# A two-helix minibinder against a Paenibacillus HTH domain-containing protein

The binder covers a largely helical surface of its target, an HTH domain-containing protein from Paenibacillus, where hydrophobic side chains lie beside charged and polar ones. Every structure and binding outcome here is computed, and none is measured.

Target sequence: MDSIKKIVIPNNDEDEFGRMFEIVTNKYHISTQSLGLITGIDEELINKQEYGHDLTTLKQLLVMLSTGMEQVGEDERVRGILEVLNQVFNITCQTIALYSKVDENDVEQMLNGNYDQISFENRYRIATTSIFLHYLFNKTSLR

Starting binder, 64 residues: SKEIEEAKKKVRRLYFKLGLIEPLIVNGPGGKPDPKTVRVFNATKKRFDEAVARLEELLREAAQ

Predicted starting complex, target first:
């Protein structure tokens, strides 16, 4: 009996793309109209599920809305955001801690994956601050 | 096992991080990706590939 486990991250073939689309639209109830508004892709093209070469943005969004939301824990998502703030935008743990109103050590523990060393309240403060900073910096950087 | 579950978490976390960085490369300012952003993406991709290889090895060992 073959018990070798497959990779838990979806590949990029059409079967996996359709599965992600079903999850997002049927389980999480994001309509194709909403996806069209978010991506700028004509809803008719989305409804036909004929994703050509110009649908990369939709594909990436579906991955994050399905696998990203279902298989990456809340604290691990925040850790990823903190890593981008630090490594891409050079934002220090001190800066994040000041905006979050937490001790810098809590931010460092979050980056090290030691989530249970941080109170729920402070993880919440770090998460909400980090998500907002990430939004602001991505928005500003992508102009 | 605990080791397998931790390896899965690492793979998923790095994949999520790649997804956070990718838009900054594709849609960077002036249509040019920043070299530092590219380096962070490539380093993350390397760590992701290594984590996948580690998970595959653990799964293979567990199947023995």

Binder helix 1 sets F16, L20 and L24 against target residues including M64, I81, V84 and F89, while helix 2 reaches target I7, I9, Q87 and V88. Each trial mutates the reference, meaning the best design so far. Mutations carry forward only when the variant improves on it.

## Helix 1 and its surroundings

Q: Which direction does predicted binding move with L to R at position 20, L to F at position 24, K to R at position 36 and R to W at position 47?

A: Downward. Binder L20 rests against target G80, I81 and V84, whereas arginine keeps only G80. Binder F24 trades target L142 for N138, R36 lacks the lysine's hydrogen bond to target N90, and position 47 stays off the interface. A charge on hydrophobic surface is a plausible cost, though this trial cannot separate the mutations.

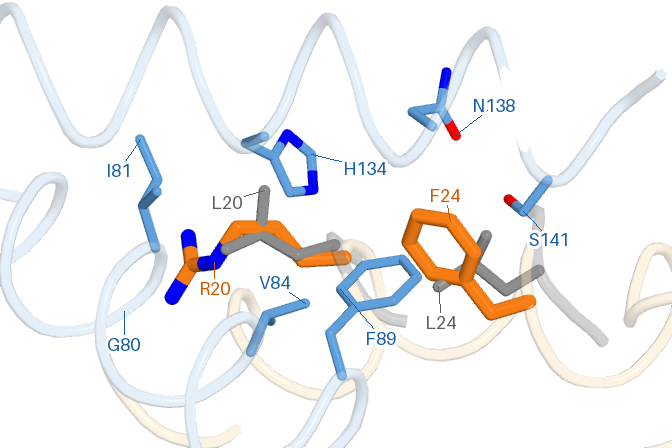
L to F at position 24 and L to R at position 20 near target I81, V84 and F89, with old side chains grey, new ones orange and target residues blue. Here and below, any dashes link polar atoms that lie close in one sampled model; the description keeps to bonds found in a majority of the models.

Q: Plainly, do K to E at position 8, K to F at position 9, R to V at position 13 and Y to F at position 15 help or harm binding?

A: They harm it, as modelled. The binder shifts, position 13 gives up its salt bridge to target E83, and position 15 exchanges target I9 for T67. Binder F9 still meets target E76, and position 8 remains marginal. No single mutation can be blamed.

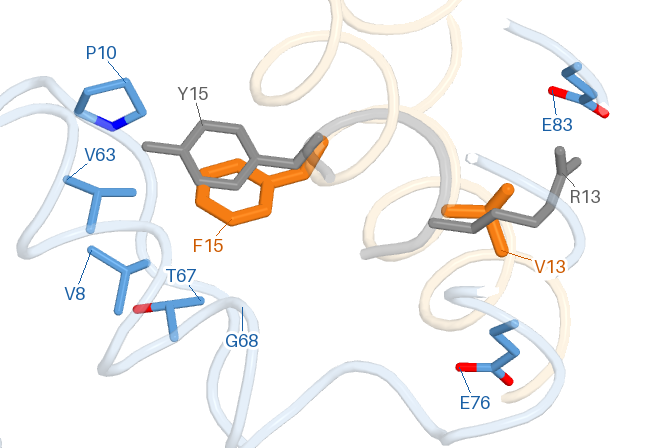
Y to F at position 15 and R to V at position 13, with target V63, T67, E76 and E83.

Q: Does R to Y at position 12 favour binding or disfavour it?

A: It favours predicted binding, and this variant becomes the reference. The arginine lies against target V8 and Q71. In a shifted pose, the tyrosine meets target I9, V63, T67, G68 and Q71, an uncharged patch that probably suits an aromatic ring. Binder R13 also leaves the like-charged target R79, although it loses its salt bridge to E83.

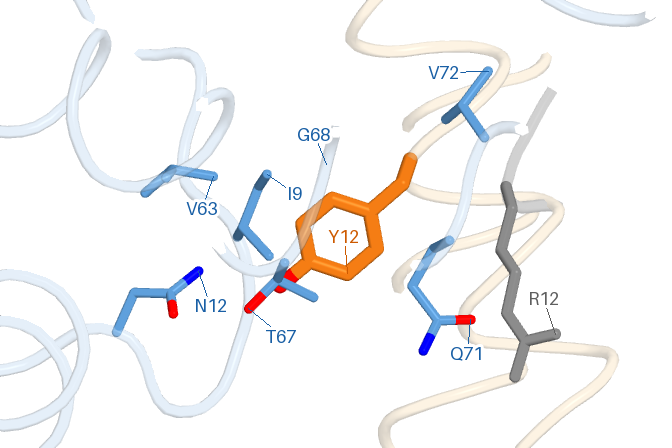
R to Y at position 12, with target I9, V63, T67, G68 and Q71.

Q: Would you expect L to V at position 20, L to R at position 24, N to Q at position 42 and L to E at position 59 to help the binder engage?

A: No, they are expected to hinder engagement. The pose moves, and binder V20 loses target I81 while picking up H134. Binder R24 stays on target F89 and adds a hydrogen bond to S141; positions 42 and 59 make no lasting contact. The new bond may not repay the loss of leucine packing.

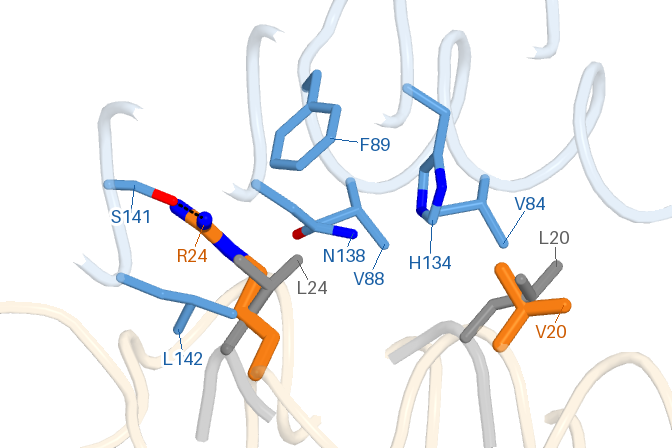
L to R at position 24 and L to V at position 20, with target V84, F89, H134 and S141.

Q: In which direction should affinity shift with F to Y at position 16, L to M at position 18, L to K at position 20 and V to L at position 38?

A: Downward; predicted affinity drops sharply. Binder Y16 keeps target M64 and R77, M18 moves from target I7 to I4, and L38 reaches target M1. Binder K20 abandons target I81 and V84 for H134. This again suggests that charge is unwelcome at position 20, though the other mutations may contribute.

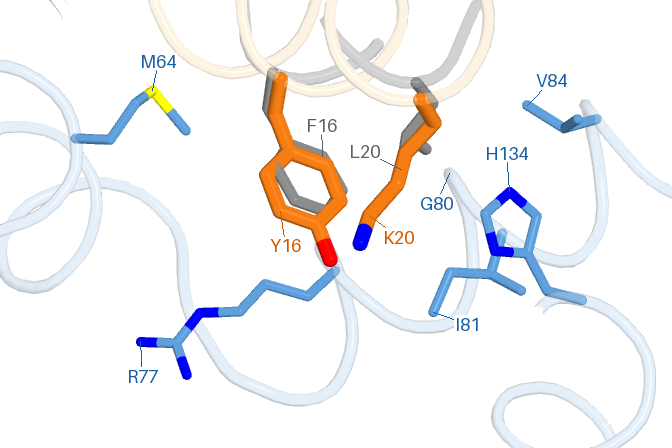
L to K at position 20 and F to Y at position 16, with target M64, R77, I81 and V84.

Q: Does R to D at position 13 help or harm binding?

A: It harms predicted binding. In the reference, binder R13 forms a salt bridge with target E76. Aspartate remains against that glutamate, probably turning an attraction into a repulsion.

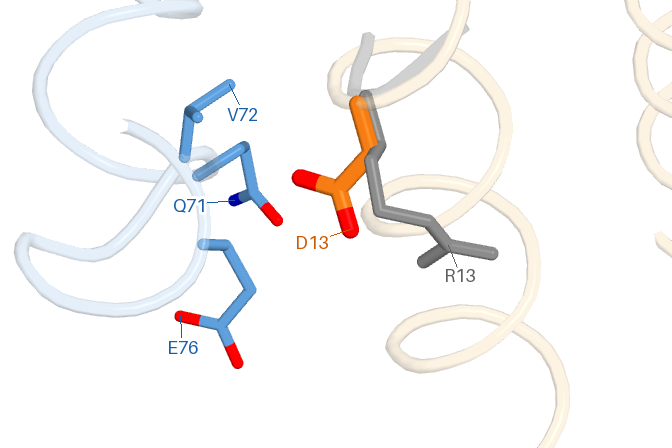
R to D at position 13, with target Q71, V72 and E76.

Q: Is binding favoured or disfavoured by L to F at position 18?

A: Strongly disfavoured, according to the prediction. Both side chains touch target I7, but binder K9, Y12 and I21 lose contact with target Q71, V63 and V84, respectively. The larger ring may disturb how helix 1 sits, though the contacts hardly explain so large a drop.

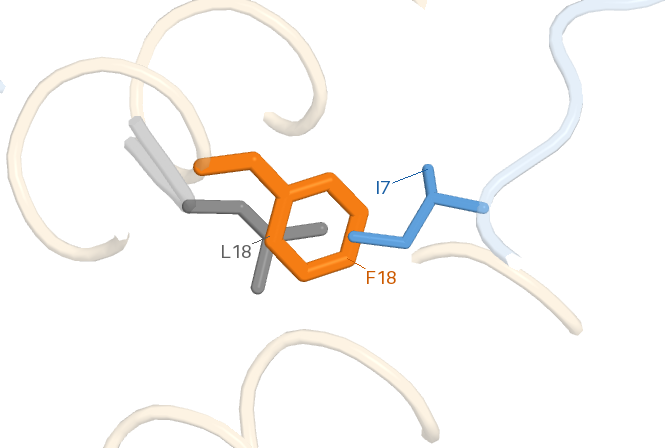
L to F at position 18, with target I7.

## Across both helices

Q: Should K to R at position 17, V to K at position 38, K to A at position 45 and L to V at position 55 help engagement?

A: No, they are predicted to hinder it greatly. Binder R17 keeps the salt bridge to target E83 but loses the hydrogen bond to Q87, and binder V40 leaves Q87 too. The shortened residues 45 and 55 lose only glancing contacts. New salt bridges from binder K38 and D49 to target D2 and K5 apparently cannot compensate.

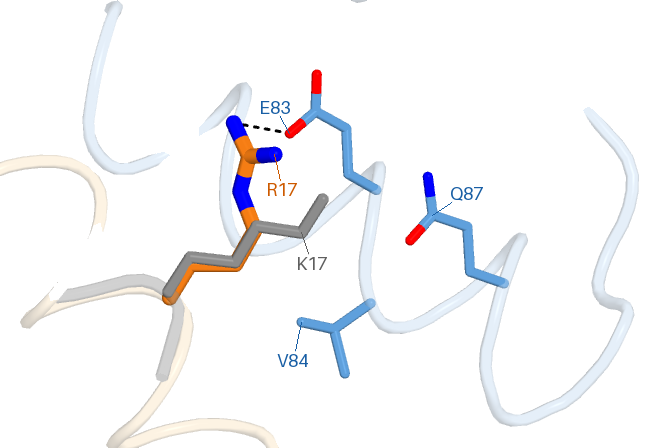
K to R at position 17, with target E83, V84 and Q87.

Q: Which way would you predict affinity to shift with V to W at position 52?

A: Downward; computed affinity drops. This helix 2 position rests on target P10 with either side chain, but binder E56 now loses its contact with that proline. Tryptophan may crowd its neighbour without finding a new partner.

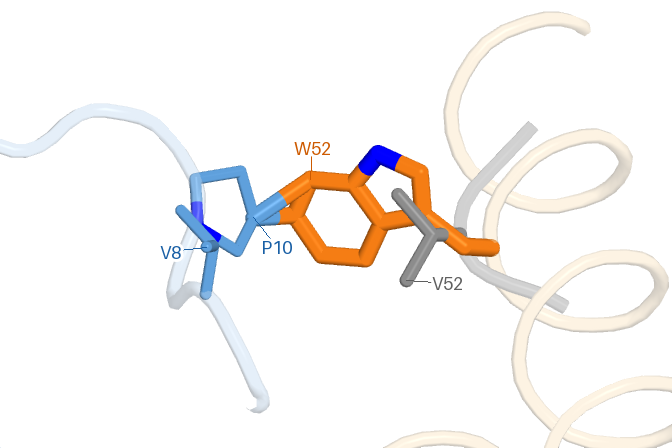
V to W at position 52, with target V8 and P10.

Q: Which direction does binding move with Y to D at position 12, K to Y at position 17, I to F at position 25 and E to M at position 56?

A: Steeply downward, in the prediction. The binder cannot be placed reliably, so its new contacts are unknown. Removing both the ring of binder Y12 and the links from K17 to target E83 and Q87 is a plausible cause. The replaced I25 and E56 also touch target I4 and P10 in the reference.

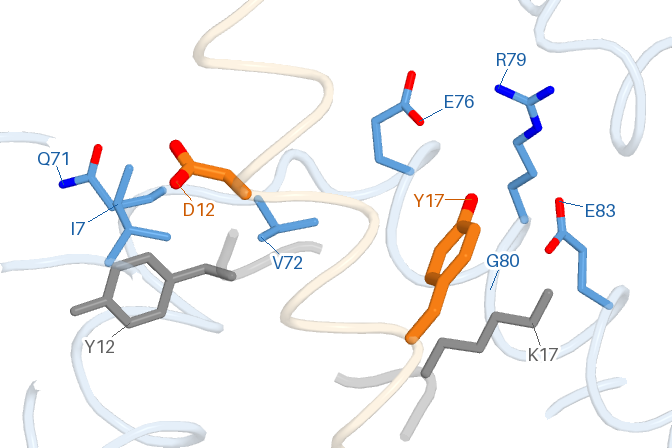
Y to D at position 12 and K to Y at position 17, with target Q71, E76 and E83.

Q: Put plainly, does V to W at position 26 help or harm binding?

A: It harms modelled binding. Binder V26, near the end of helix 1, only grazes target I4, and tryptophan finds no steady partner. Elsewhere, binder R13 approaches the like-charged target R79 and binder Y12 loses target V63, so the cost may be indirect.

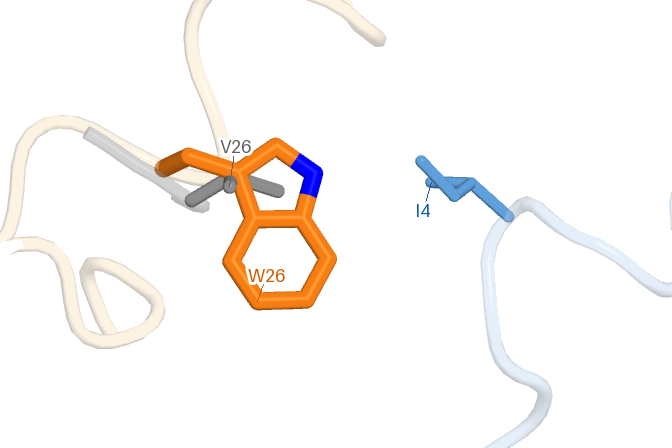
V to W at position 26, with target I4.

Q: Does N to G at position 42 favour binding or disfavour it?

A: Neither, it seems; predicted binding is about level, and the reference stays. Neither residue holds the target from this helix 2 site, which may explain the tolerance. Some helix 1 contacts with target I4, I7 and Q71 disappear without evident cost.

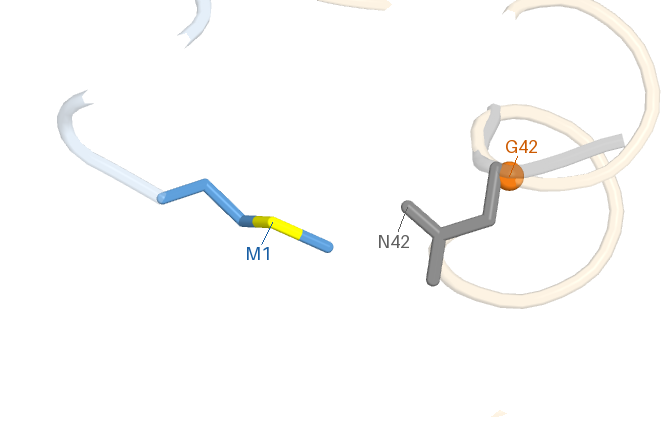
N to G at position 42, with target M1.

Q: Would you expect Y to E at position 12 to help the binder engage?

A: No, it is expected to hinder engagement severely. Glutamate meets target Q71 and V72, giving up the ring's contacts with I9, V63, T67 and G68. The pose shifts, binder Y15 leaves target I7 and M64, and binder R13 nears target R79. Both arginine and glutamate trail tyrosine here, suggesting that the patch prefers a ring to either charge.

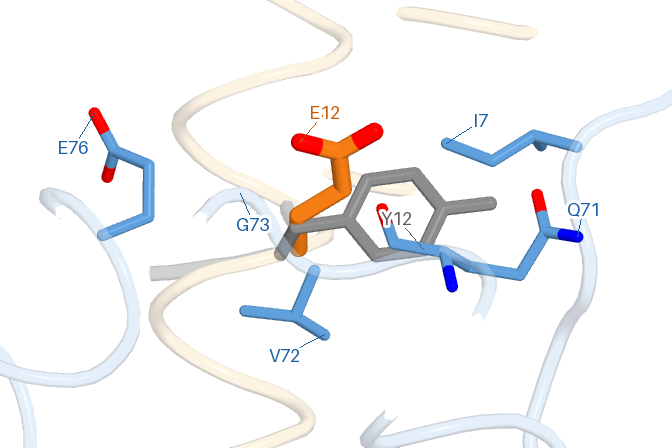
Y to E at position 12, with the old binder laid onto the new pose, near target Q71, V72 and E76.

Q: How should affinity shift with K to T at position 17, E to D at position 22, V to Y at position 38 and E to F at position 56?

A: Downward; predicted affinity falls a long way. No dependable pose emerges, so only the old contacts offer clues. Binder E22 and E56 touch target I4 and P10, while V38 has no regular partner. Threonine is probably too short to replace binder K17 at target E83 and Q87, and lacks its charge, but that effect is not isolated.

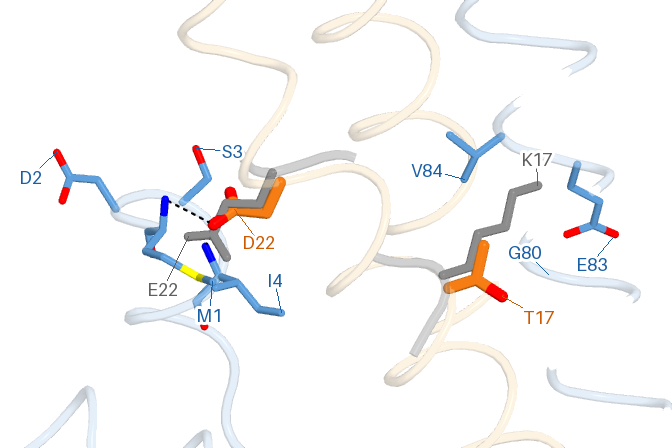
K to T at position 17 and E to D at position 22, with target I4, E83 and V84.

Q: Which direction does binding move with V to Q at position 40?

A: Far downward, as computed. Either residue reaches from helix 2 to target Q87 and V88, so the contacts do not explain the result. A compact, nonpolar side chain may simply fit better than a longer, polar one.

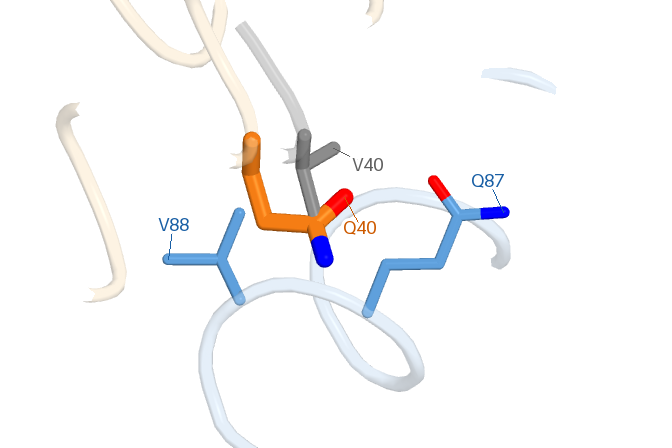
V to Q at position 40, with target Q87 and V88.

## The end of helix 1 and the loop

Q: Does L to F at position 24, on its own, help or harm binding?

A: It harms predicted binding. Phenylalanine keeps target F89 and adds H134, F137, N138 and S141. However, binder I21, P23 and I25 lose target V88, L142 and I4, respectively. The ring seems to gain its contacts at its neighbours' expense.

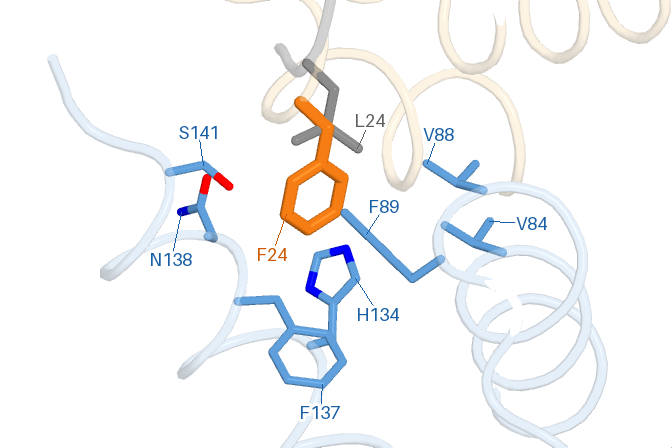
L to F at position 24, with target F89, H134, F137, N138 and S141.

Q: Does G to A at position 28 favour binding or disfavour it?

A: It favours modelled binding, so A28 joins Y12 in the reference. Glycine in this loop brushes target S141 and L142, and alanine brushes only L142, so direct contact explains little. Alanine may restrict the flexible backbone and adjust helix 1, where binder F16 gains target I81 and binder L24 gains target N138.

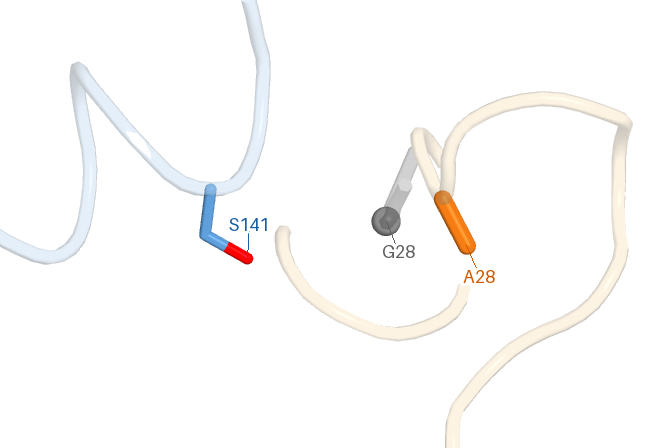
G to A at position 28, with target S141.

## The first half of helix 1

Q: Would you expect K to E at position 9, R to F at position 13, Y to I at position 15 and L to I at position 55 to help engagement?

A: Yes, they are predicted to help, and all four enter the reference. Where binder R13 touches target E76, phenylalanine spreads across E76, R79, G80 and E83, perhaps covering their nonpolar portions without repelling R79. Position 15 moves from target I7, I9 and M64 to V8 and T67. Binder E9 leaves target Q71, and I55 leaves target P10 to graze I4. This trial supports only the combination.

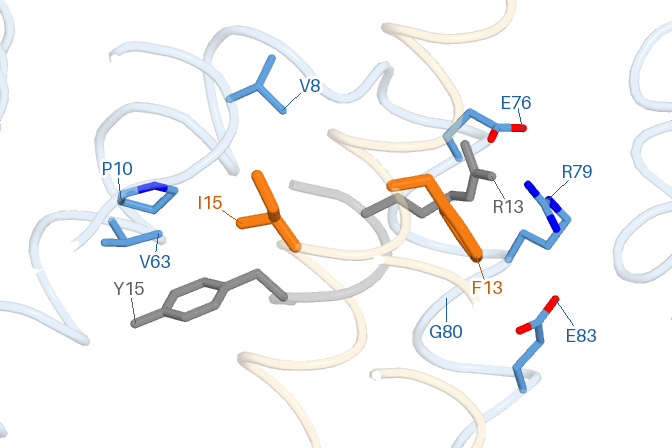
Y to I at position 15 and R to F at position 13, with target V8, E76, R79 and E83.

Q: In which direction does I to Y at position 15 shift predicted affinity?

A: Downward; it likely drops, and the reference keeps isoleucine. Tyrosine exchanges target V8 and T67 for I7, I9, V63 and M64, while binder F16, L20 and E22 lose target G68, M64 and Q60, respectively. This reversal isolates a benefit of isoleucine in this background, possibly because its smaller size lets those neighbours settle.

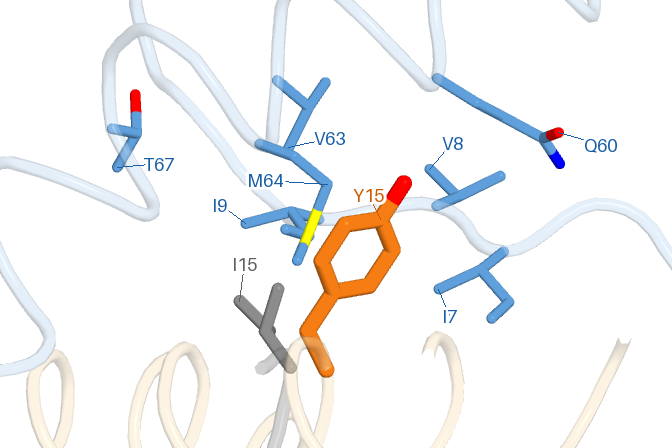
I to Y at position 15, with target V8, I9, V63, M64 and T67.

## The whole interface

The best design overall carries E9, Y12, F13, I15, A28 and I55. Its modelled interface is confident, and its predicted binding is far better than that of the start.

Final sequence: SKEIEEAKEKVYFLIFKLGLIEPLIVNAPGGKPDPKTVRVFNATKKRFDEAVARIEELLREAAQ

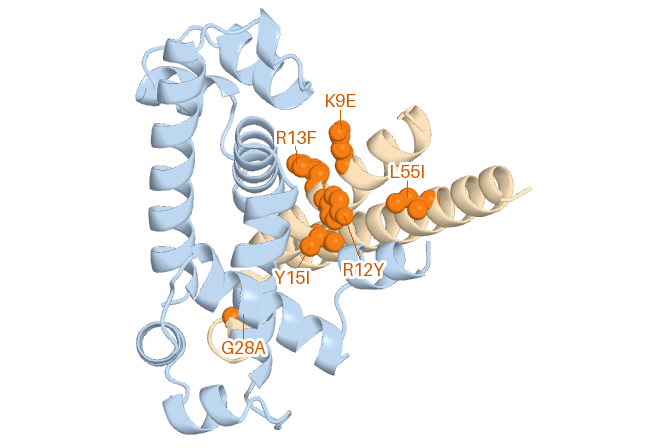
The final complex, with the target pale blue, the binder pale orange and side chains that differ from the start as orange spheres.

The predictions favour a mostly hydrophobic face on binder helix 1. Single mutations support tyrosine at position 12, against target T67 and Q71, and isoleucine at 15, along with alanine at loop position 28. Phenylalanines at 13 and 16, leucine at 20 on target I81 and V84, and lysine at 17 pairing with target E83 and Q87 complete that face, though their support comes from grouped mutations and contacts. On helix 2, compact valine is preferred to glutamine at 40.

The predictions disfavour charge at binder position 12, aspartate at 13 and probably positive charge at 20. They also argue against phenylalanine at 18 or 24 and tryptophan at 26 or 52. Aromatic rings appear useful on this target only where they cover surface while leaving the rest of the binder well seated.